# Reviewing a minibinder against a Victivallales nucleoside hydrolase

The surface that the starting binder covered on this nucleoside hydrolase from Victivallales included a pair of helical tryptophans, a largely nonpolar helical patch, and a loop presenting a proline beside an aspartate. All structures and effects on binding described here were computed, and none was tested by experiment.

Target sequence: MNRRIPVILDTDIGNDIDDTWALGQLLNSPELDLKLVLTSTGDTEYRARVAAKFLRDAGYGDVPVGIGIPRNDGSPETLHEYVKGFRLADYPGEIHADGIGKALELMEAEAGLAIIGIAPATNLAELASRRPELAERVRLTAMLGSIDRQHDGRPGAVAEYNVVLDLAASRRLFRSKWREFLITPLDHCGAIRLRGEEFRRILDSPQPVPRLIVEQYALWRRYWGKASPPEESSILYDTAAVALAVSSGCAELERMRLEVTPDGFLRRSDGGSEVTVAVRLPDPEKFNRRLLSVLLRKTSSDTTLQKGQIDETKPEFHAY

Starting binder, 63 residues: MDEDLTDEERILRAYAIAKREAEEAEKRIDEGGGDEEVYMELFYLEAYMPTLEEALAEAREEQ

This is the structural model for those sequences.
Amino acid sequence: MNRRIPVILDTDIGNDIDDTWALGQLLNSPELDLKLVLTSTGDTEYRARVAAKFLRDAGYGDVPVGIGIPRNDGSPETLHEYVKGFRLADYPGEIHADGIGKALELMEAEAGLAIIGIAPATNLAELASRRPELAERVRLTAMLGSIDRQHDGRPGAVAEYNVVLDLAASRRLFRSKWREFLITPLDHCGAIRLRGEEFRRILDSPQPVPRLIVEQYALWRRYWGKASPPEESSILYDTAAVALAVSSGCAELERMRLEVTPDGFLRRSDGGSEVTVAVRLPDPEKFNRRLLSVLLRKTSSDTTLQKGQIDETKPEFHAY
Amino acid sequence: MDEDLTDEERILRAYAIAKREAEEAEKRIDEGGGDEEVYMELFYLEAYMPTLEEALAEAREEQ
Repeated sequence: MNRRIPVILDTDIGNDIDDTWALGQLLNSPELDLKLVLTSTGDTEYRARVAAKFLRDAGYGDVPVGIGIPRNDGSPETLHEYVKGFRLADYPGEIHADGIGKALELMEAEAGLAIIGIAPATNLAELASRRPELAERVRLTAMLGSIDRQHDGRPGAVAEYNVVLDLAASRRLFRSKWREFLITPLDHCGAIRLRGEEFRRILDSPQPVPRLIVEQYALWRRYWGKASPPEESSILYDTAAVALAVSSGCAELERMRLEVTPDGFLRRSDGGSEVTVAVRLPDPEKFNRRLLSVLLRKTSSDTTLQKGQIDETKPEFHAY
Repeated sequence: MDEDLTDEERILRAYAIAKREAEEAEKRIDEGGGDEEVYMELFYLEAYMPTLEEALAEAREEQ
């Protein structure tokens, strides 16, 4: 079995629900070795509680969680019910109060490390600013922006949430250098949904990851005043970033020079930084089949894909 | 026009649009027409406006 890709997940989990789907997908991805969940946006300790409880209950309670840079940005705490009564002291794995410091340690120590960024750019910009030479050795895949299309494939760019919540950080991030800087903007990720039989398979699964996703999705919907049973997922933007960290086969890619405008748009600019952009999702049905295959994967408490325990398989996304 | 705007002018225009859209969303909620999409849009707009204020302050400091 080839060595798995060590990854840091930078997430604002406990706000929109797609981060939960992406975390579950990541944990069940045989190609990825989650080394740290780094929390971003608003009360990053609350988000660490959400991540830690999910990890523990999914059988991954040995994954470190790092508390990232907090912000007073008004971000909602949509999963506060999920973590009611759960304390970070209840987590059996490591909790790092200095999540940035832990991330930098991993960037220095882990050959082949990748970062999957599914949050506003606060932590990522800090990492690149404090240790630009380490960022240059790391592959970054991030859910950021809107270039020509917005939510649900509608034409026209929008000032996308992950770009705008910390606009100064986004402007700094797009001026920083990484070994690779790959983005999935709304053009690629903005219409990913599981519907009908696809969604029903998640609802009906007895596996730990789907059960936890369904629990959090119900709580998230209740936060927004929805009592009716859901018939489909929300838009699963962040699952595209996880998929791209495994394989570029889920995207048409273009290299562009991009800058972040002062009002939060991604603009093509000759003076901009070179970014690889997922400009289109060519086969949504194939993407959904792979996503379902990963989310529904049977997991064993005895076969966590930790160091030294890799079986021989031929997964569709093998060999990155 | 849009391509000729200074950073400050772009930010102020974006802020004015966001503020008006937030007021329209609040009105819909007050009139009993709020659903999850309206609430989510309002939260987005209320997050966007403060970051534009930060960008404006930075733009003014740079002259």

On the binder's first helix, D7 and I11 lay against target P262, while R10 formed a salt bridge with target D263. On its second helix, E36, Y39 and M40 gathered around target W224, and Y44, Y48, T51 and L52 ran across the patch at target V164 toward D263. A script chose the substitutions, applying each set to the incumbent, the best design so far.

## Round 1: R10F/Y48N

The R10F/Y48N variant was predicted to be a far worse binder than the starting design. Binder Y48 had covered target A159 and V164 and hydrogen-bonded to the D263 backbone. The shorter asparagine bonded instead to the backbone of target V164 and L167. Binder F10 gave up the salt bridge and settled near target L167 and P262, and the whole binder shifted. Either lost anchor could have been responsible. The starting design remained the incumbent.

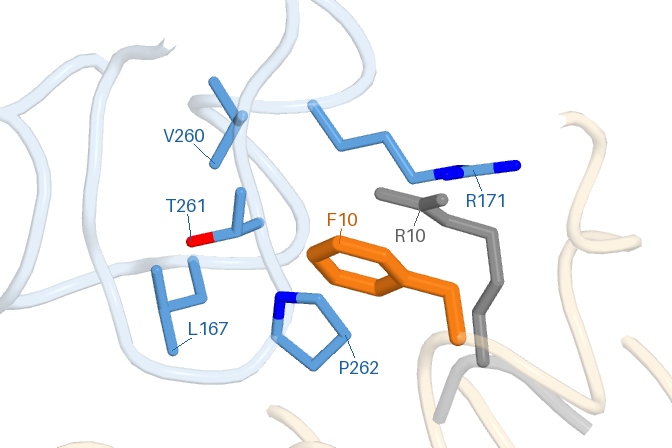
R10F with the old binder laid onto the new pose, showing the old side chain in gray, the new in orange, and target L167, R171 and P262 in blue. Only one of the repeated predictions is pictured each time, with dashes for its possible hydrogen bonds; the discussion ignores those that don't recur across predictions.

## Round 2: Y39E/L52Q/A55V/E58V

Under Y39E/L52Q/A55V/E58V, the interface was expected to become much weaker. The variant could not be placed reliably, leaving no new contacts to interpret. Binder Y39 had rested on target W224 and binder L52 on target D263, so more polar replacements may have undermined both sites. The set was dropped.

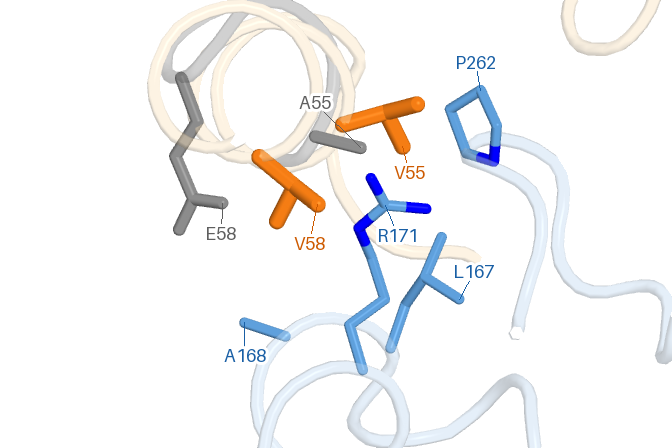
E58V and A55V, laid onto the earlier design's pose, near target L167, R171 and P262.

## Round 3: Y44F/T51I

The Y44F/T51I variant's predicted grip on the target was tighter than before. Both second-helix positions gave up hydrogen bonds to the target backbone. Binder F44 packed against target A159, Y161 and V164, and binder I51 against target V164, L165 and L167. Nonpolar side chains plausibly suited this patch because they are cheaper to remove from water than hydroxyl groups.

Elsewhere, binder E37 gained a salt bridge to target R193, and binder G34 a backbone hydrogen bond to target K226. Both substitutions were carried forward, with their separate contributions unresolved.

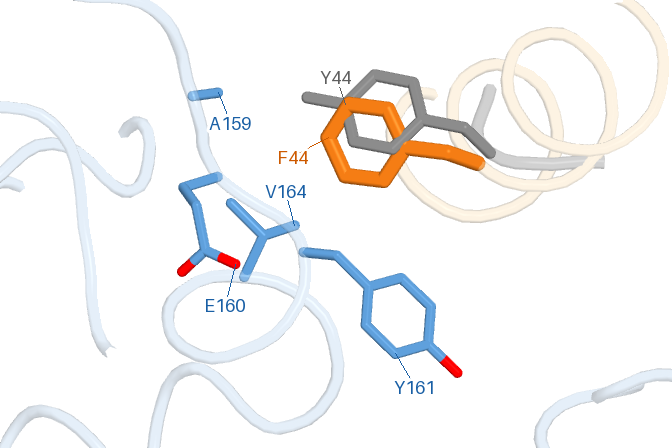
Y44F beside target A159, E160, Y161 and V164.

## Round 4: E37A/L52Y

In the models, E37A/L52Y looked like a worse binder than the incumbent. Alanine at binder position 37 removed the salt bridge to target R193. Binder Y52 gained a hydrogen bond to the target's D263 backbone, but binder Y48 lost that bond and turned to target A159 and Y161, while binder F44 lost some packing. The missing charge or competition between the tyrosines could explain the decline. Neither change was kept.

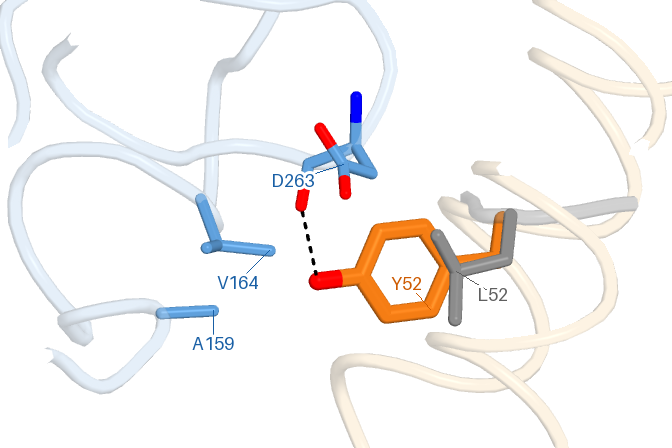
L52Y beside target A159, V164 and D263.

## Round 5: R10L/I17T/G34A/F43W

Under R10L/I17T/G34A/F43W, the modelled interface became stronger. Binder F43, on the second helix, had lain against target G74, S75, P76 and Y161. Tryptophan kept those contacts and added a hydrogen bond to the G74 backbone, which an indole NH can donate and a phenyl ring cannot.

Binder L10 still touched target D263, without the salt bridge. It also removed a positive charge near target R267, although binder R13 now approached that residue. Binder A34 preserved the loop's bond to target K226, and binder T17 made no lasting contact. All four entered the incumbent, and none could be credited alone.

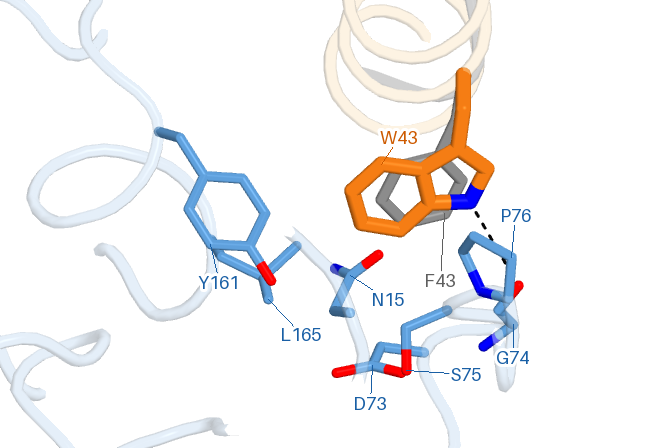
F43W with target G74, S75, P76 and Y161.

## Round 6: I11L/Y48Q

The I11L/Y48Q variant's computed grip was far looser than before. Binder L11 met target P262 as isoleucine had. Binder Q48, however, retained only target V164, losing A159 and the D263 backbone bond, and binder F44 also left target A159. Removal of the tyrosine seemed the likelier cause, and the incumbent stood.

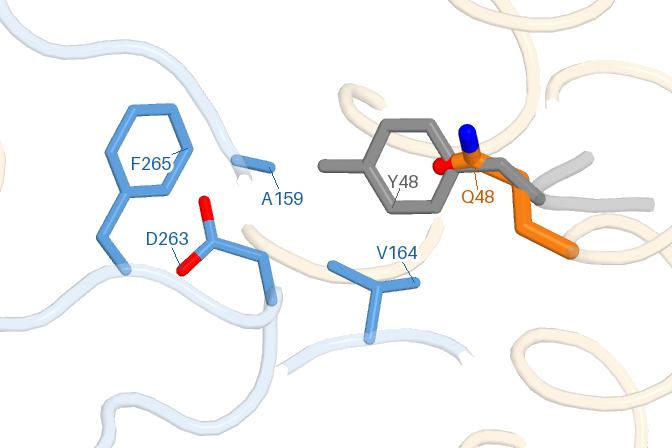
Y48Q among target A159, V164, D263 and F265.

## Round 7: L10V/Y39E/Y48S/I51V

The L10V/Y39E/Y48S/I51V variant was predicted to bind far worse than the incumbent. Binder S48 only grazed target V164, apparently too short to span the tyrosine's site. Binder V51 moved from target V164 and L165 to L167, while binder V10 and E39 kept their predecessors' partners. Thinner coverage of the nonpolar patch probably contributed, and the set was discarded.

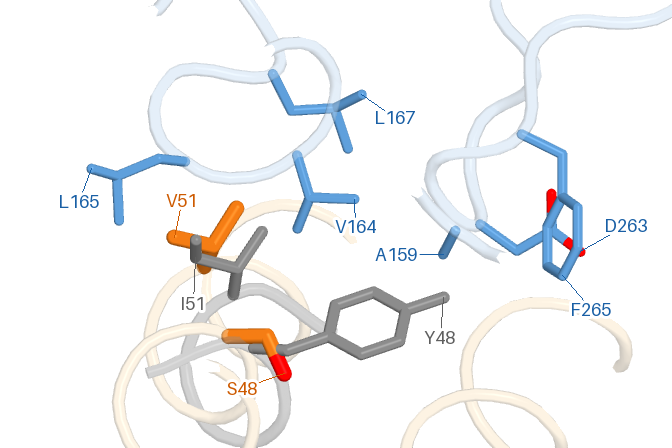
I51V and Y48S with target V164, L165, L167 and D263.

## Round 8: I11K/E36F/Y39I/Y48S

Under I11K/E36F/Y39I/Y48S, the interface was expected to weaken greatly. No dependable pose emerged to show why. The set removed binder Y48, eliminated the charge that paired binder E36 with target R221, and put lysine where binder I11 had met the nonpolar ring of target P262. Nothing was retained.

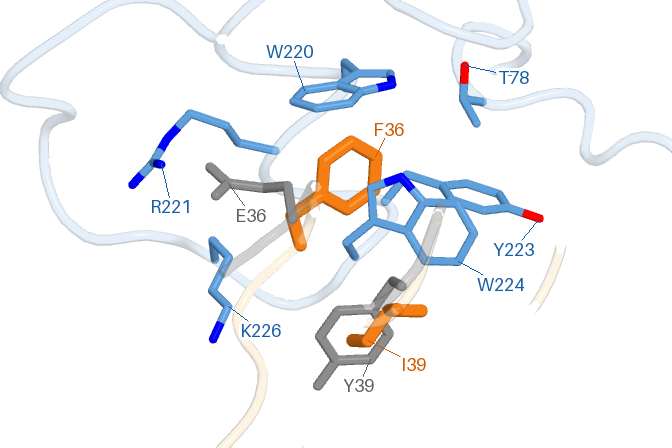
E36F and Y39I, laid onto the earlier design's pose, near target W220, R221, W224 and K226.

## Round 9: I11V/E46N

The I11V/E46N variant's predicted grip was no tighter or looser than before. The smaller valine still reached target P262, and binder position 46 had no stable contact in either form. Binder E37 lost its contacts with target S234 and I235, suggesting that these mattered little. The incumbent was unchanged.

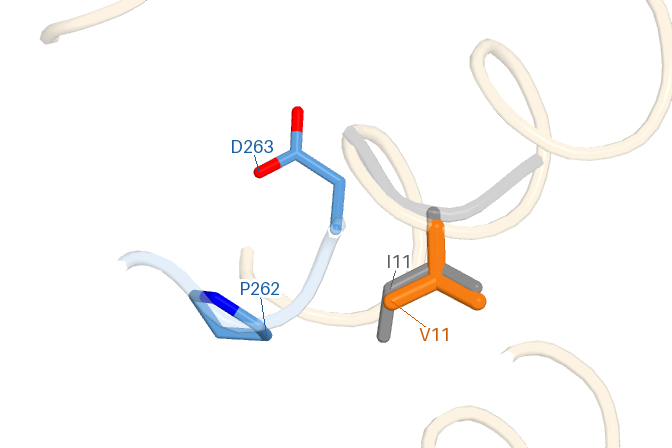
I11V beside target P262 and D263.

## Round 10: D7I/R13M/A14L/E37Y

As modelled, D7I/R13M/A14L/E37Y looked like a far worse binder than the incumbent. On the first helix, the bulkier L14 reached target D263 and F265, but binder positions 7, 10 and 11 lost their packing on the target loop, as though propped away. Binder Y37 lay against target W220 and forfeited the R193 salt bridge. Any relief from removing binder R13 near target R267 was evidently outweighed, and the set was dropped.

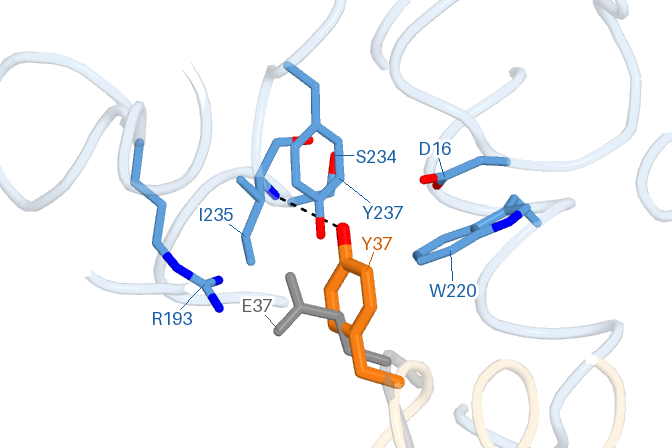
E37Y with target R193, W220, S234 and I235.

## Round 11: D35S/A47R

Under D35S/A47R, the computed interface became neither stronger nor weaker. Binder A47 had only brushed target L165, whereas arginine reached target G74 and hydrogen-bonded to its backbone. The cost of ordering a long, flexible side chain may have offset that bond. Binder loop position 35 stayed marginal to target K226. Neither substitution was adopted.

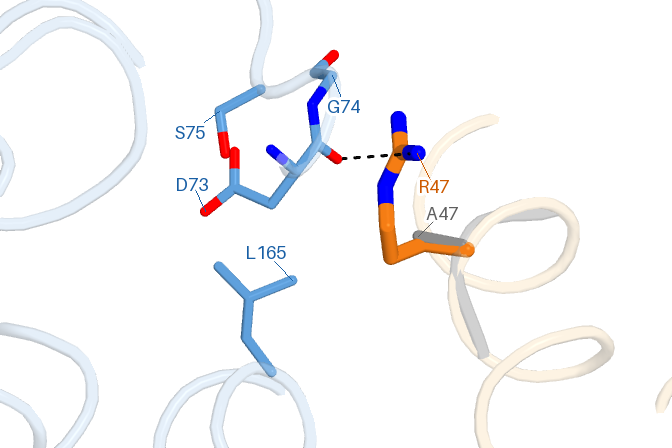
A47R near target D73, G74, S75 and L165.

## Round 12: L10M/Y39L/Y48V/I51V

The L10M/Y39L/Y48V/I51V variant's modelled grip was much looser than before. Binder V48 touched target V164 but reached neither A159 nor the D263 backbone, suggesting that nonpolar character alone was insufficient there. Binder M10, L39 and V51 all remained against the target, though their share of the decline could not be excluded. The incumbent held.

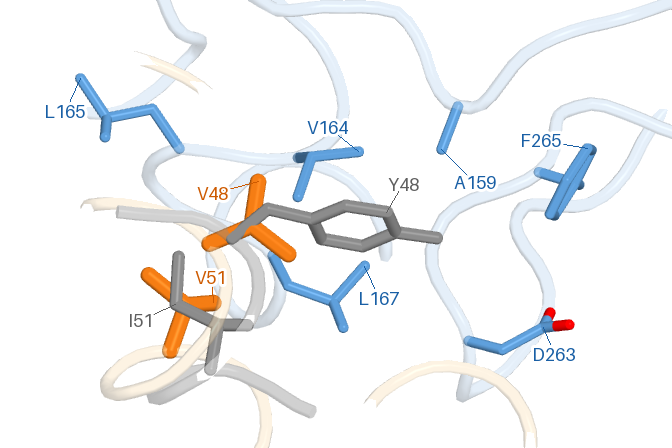
I51V and Y48V with target A159, V164, L165 and L167.

## Round 13: L10V/A34R/Y48E/L52F

The L10V/A34R/Y48E/L52F variant was predicted to be a far worse binder than the incumbent. Its placement was too uncertain for contacts to explain this. Glutamate at binder position 48 would have brought a negative charge toward nonpolar target V164 and acidic D263, a plausible penalty. The variant was set aside.

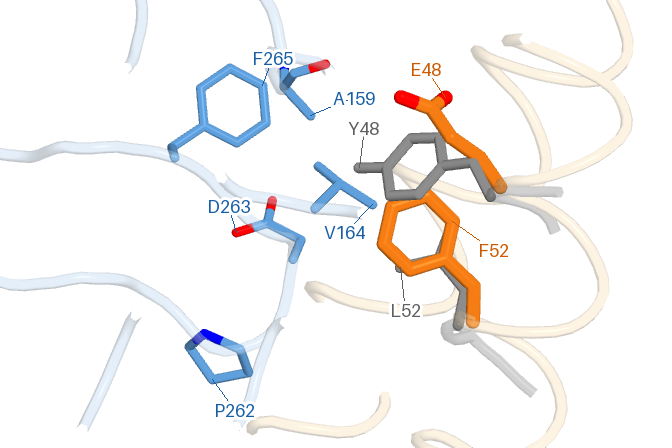
Y48E and L52F with target V164, P262, D263 and F265.

## Round 14: L10K/R13M/A14V/Y48D

Under L10K/R13M/A14V/Y48D, the interface was expected to become far weaker. Again the binder had no trustworthy position on the target. Aspartate at binder position 48 probably combined an unsuitable charge with too little reach, though the three first-helix changes may also have contributed. The incumbent stayed.

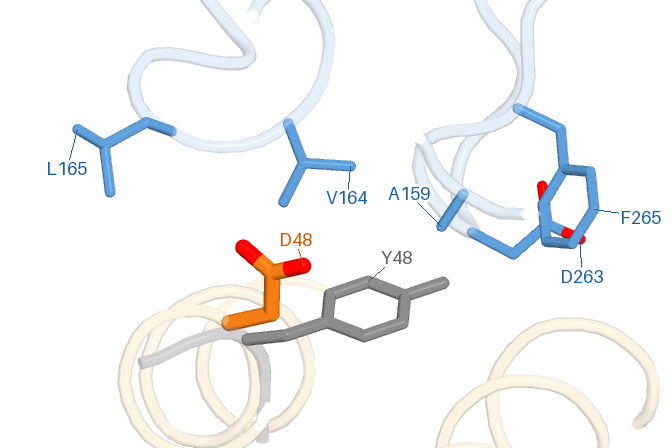
Y48D, laid onto the earlier design's pose, near target A159, V164 and D263.

## Round 15: L10N/E36F/Y39L/W43Y

The L10N/E36F/Y39L/W43Y variant's predicted grip was looser than before. Binder Y43 hydrogen-bonded to target S75 and Y161 but lost G74. Binder F36 and L39 both stayed on target W224, although F36 could not keep the salt bridge to target R221, and binder N10 scarcely reached target D263. Several modest losses may have added up, and the set was not kept.

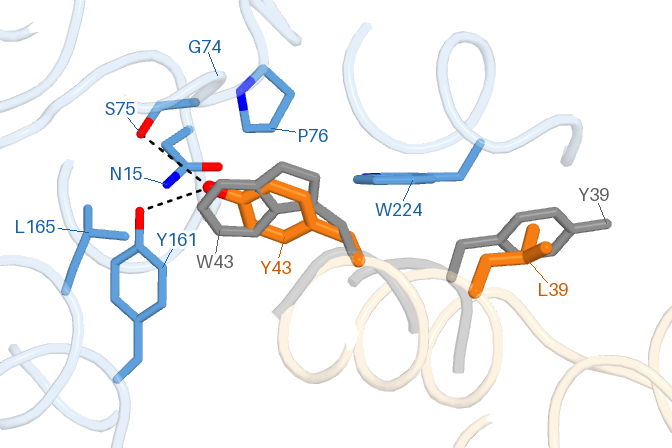
W43Y and Y39L with target G74, S75, Y161 and W224.

## Round 16: K27R/Y39H

In the models, K27R/Y39H looked like neither a better nor a worse binder than the incumbent. Histidine rested on target W224 as tyrosine had, suggesting that a smaller ring could serve. Binder position 27, on the first helix, had no persistent contact before or after. The incumbent was retained.

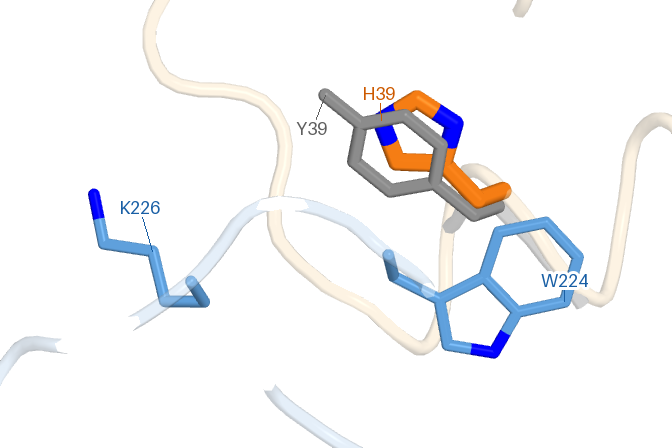
Y39H beside target W224 and K226.

## Round 17: E23Q/G33E

Under E23Q/G33E, the predicted interface became neither stronger nor weaker. Binder positions 23, in the first helix, and 33, in the loop, did not steadily engage the target in either version, consistent with that result. Neither change was carried forward.

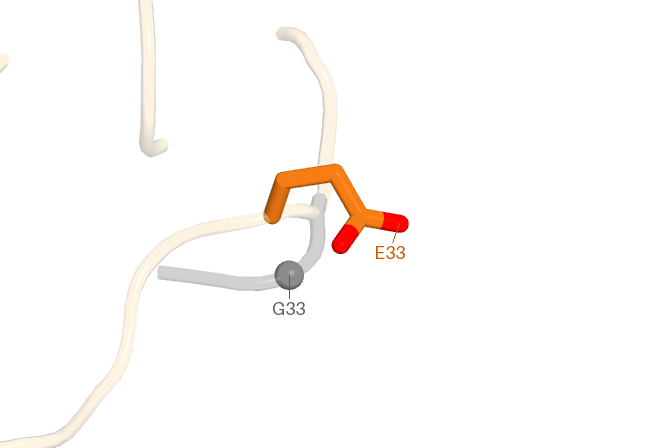
G33E, with no target residue close enough to be drawn.

## The final design and what the target wants

The best design came from round 5 and carried R10L/I17T/G34A/F43W/Y44F/T51I. It was predicted to bind far better than the start, with a confidently modelled interface.

Final binder: MDEDLTDEELILRAYATAKREAEEAEKRIDEGGADEEVYMELWFLEAYMPILEEALAEAREEQ

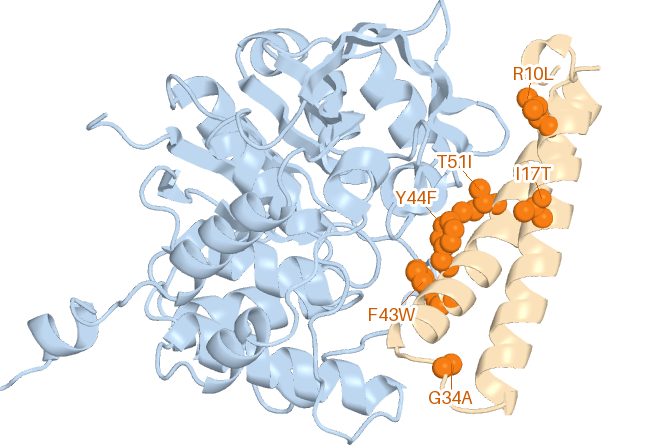
The whole final complex, with the target in pale blue, the binder in pale orange, and side chains that differ from the start as orange spheres.

The predictions favored an interface carried mainly by the binder's second helix. They preferred tryptophan at 43 against the target's G74 loop, and nonpolar F44 and I51 around target V164, although each arrived with other changes. Binder Y48 combined ring packing with a hydrogen bond to the target's D263 backbone. Every variant that replaced it fared far worse, but none changed it alone or tried another aromatic residue.

Near the start of that helix, the favored designs kept acidic E36 and E37 opposite target R221 and R193, with binder M40 and a ring at 39 against target W224. On the first helix, they had aliphatic residues at 10 and 11 against target D263 and P262, and a small residue at 14. The predictions argued against sets that put a smaller or acidic side chain at binder position 48, removed either glutamate's salt bridge, or added bulk at binder positions 14 or 52.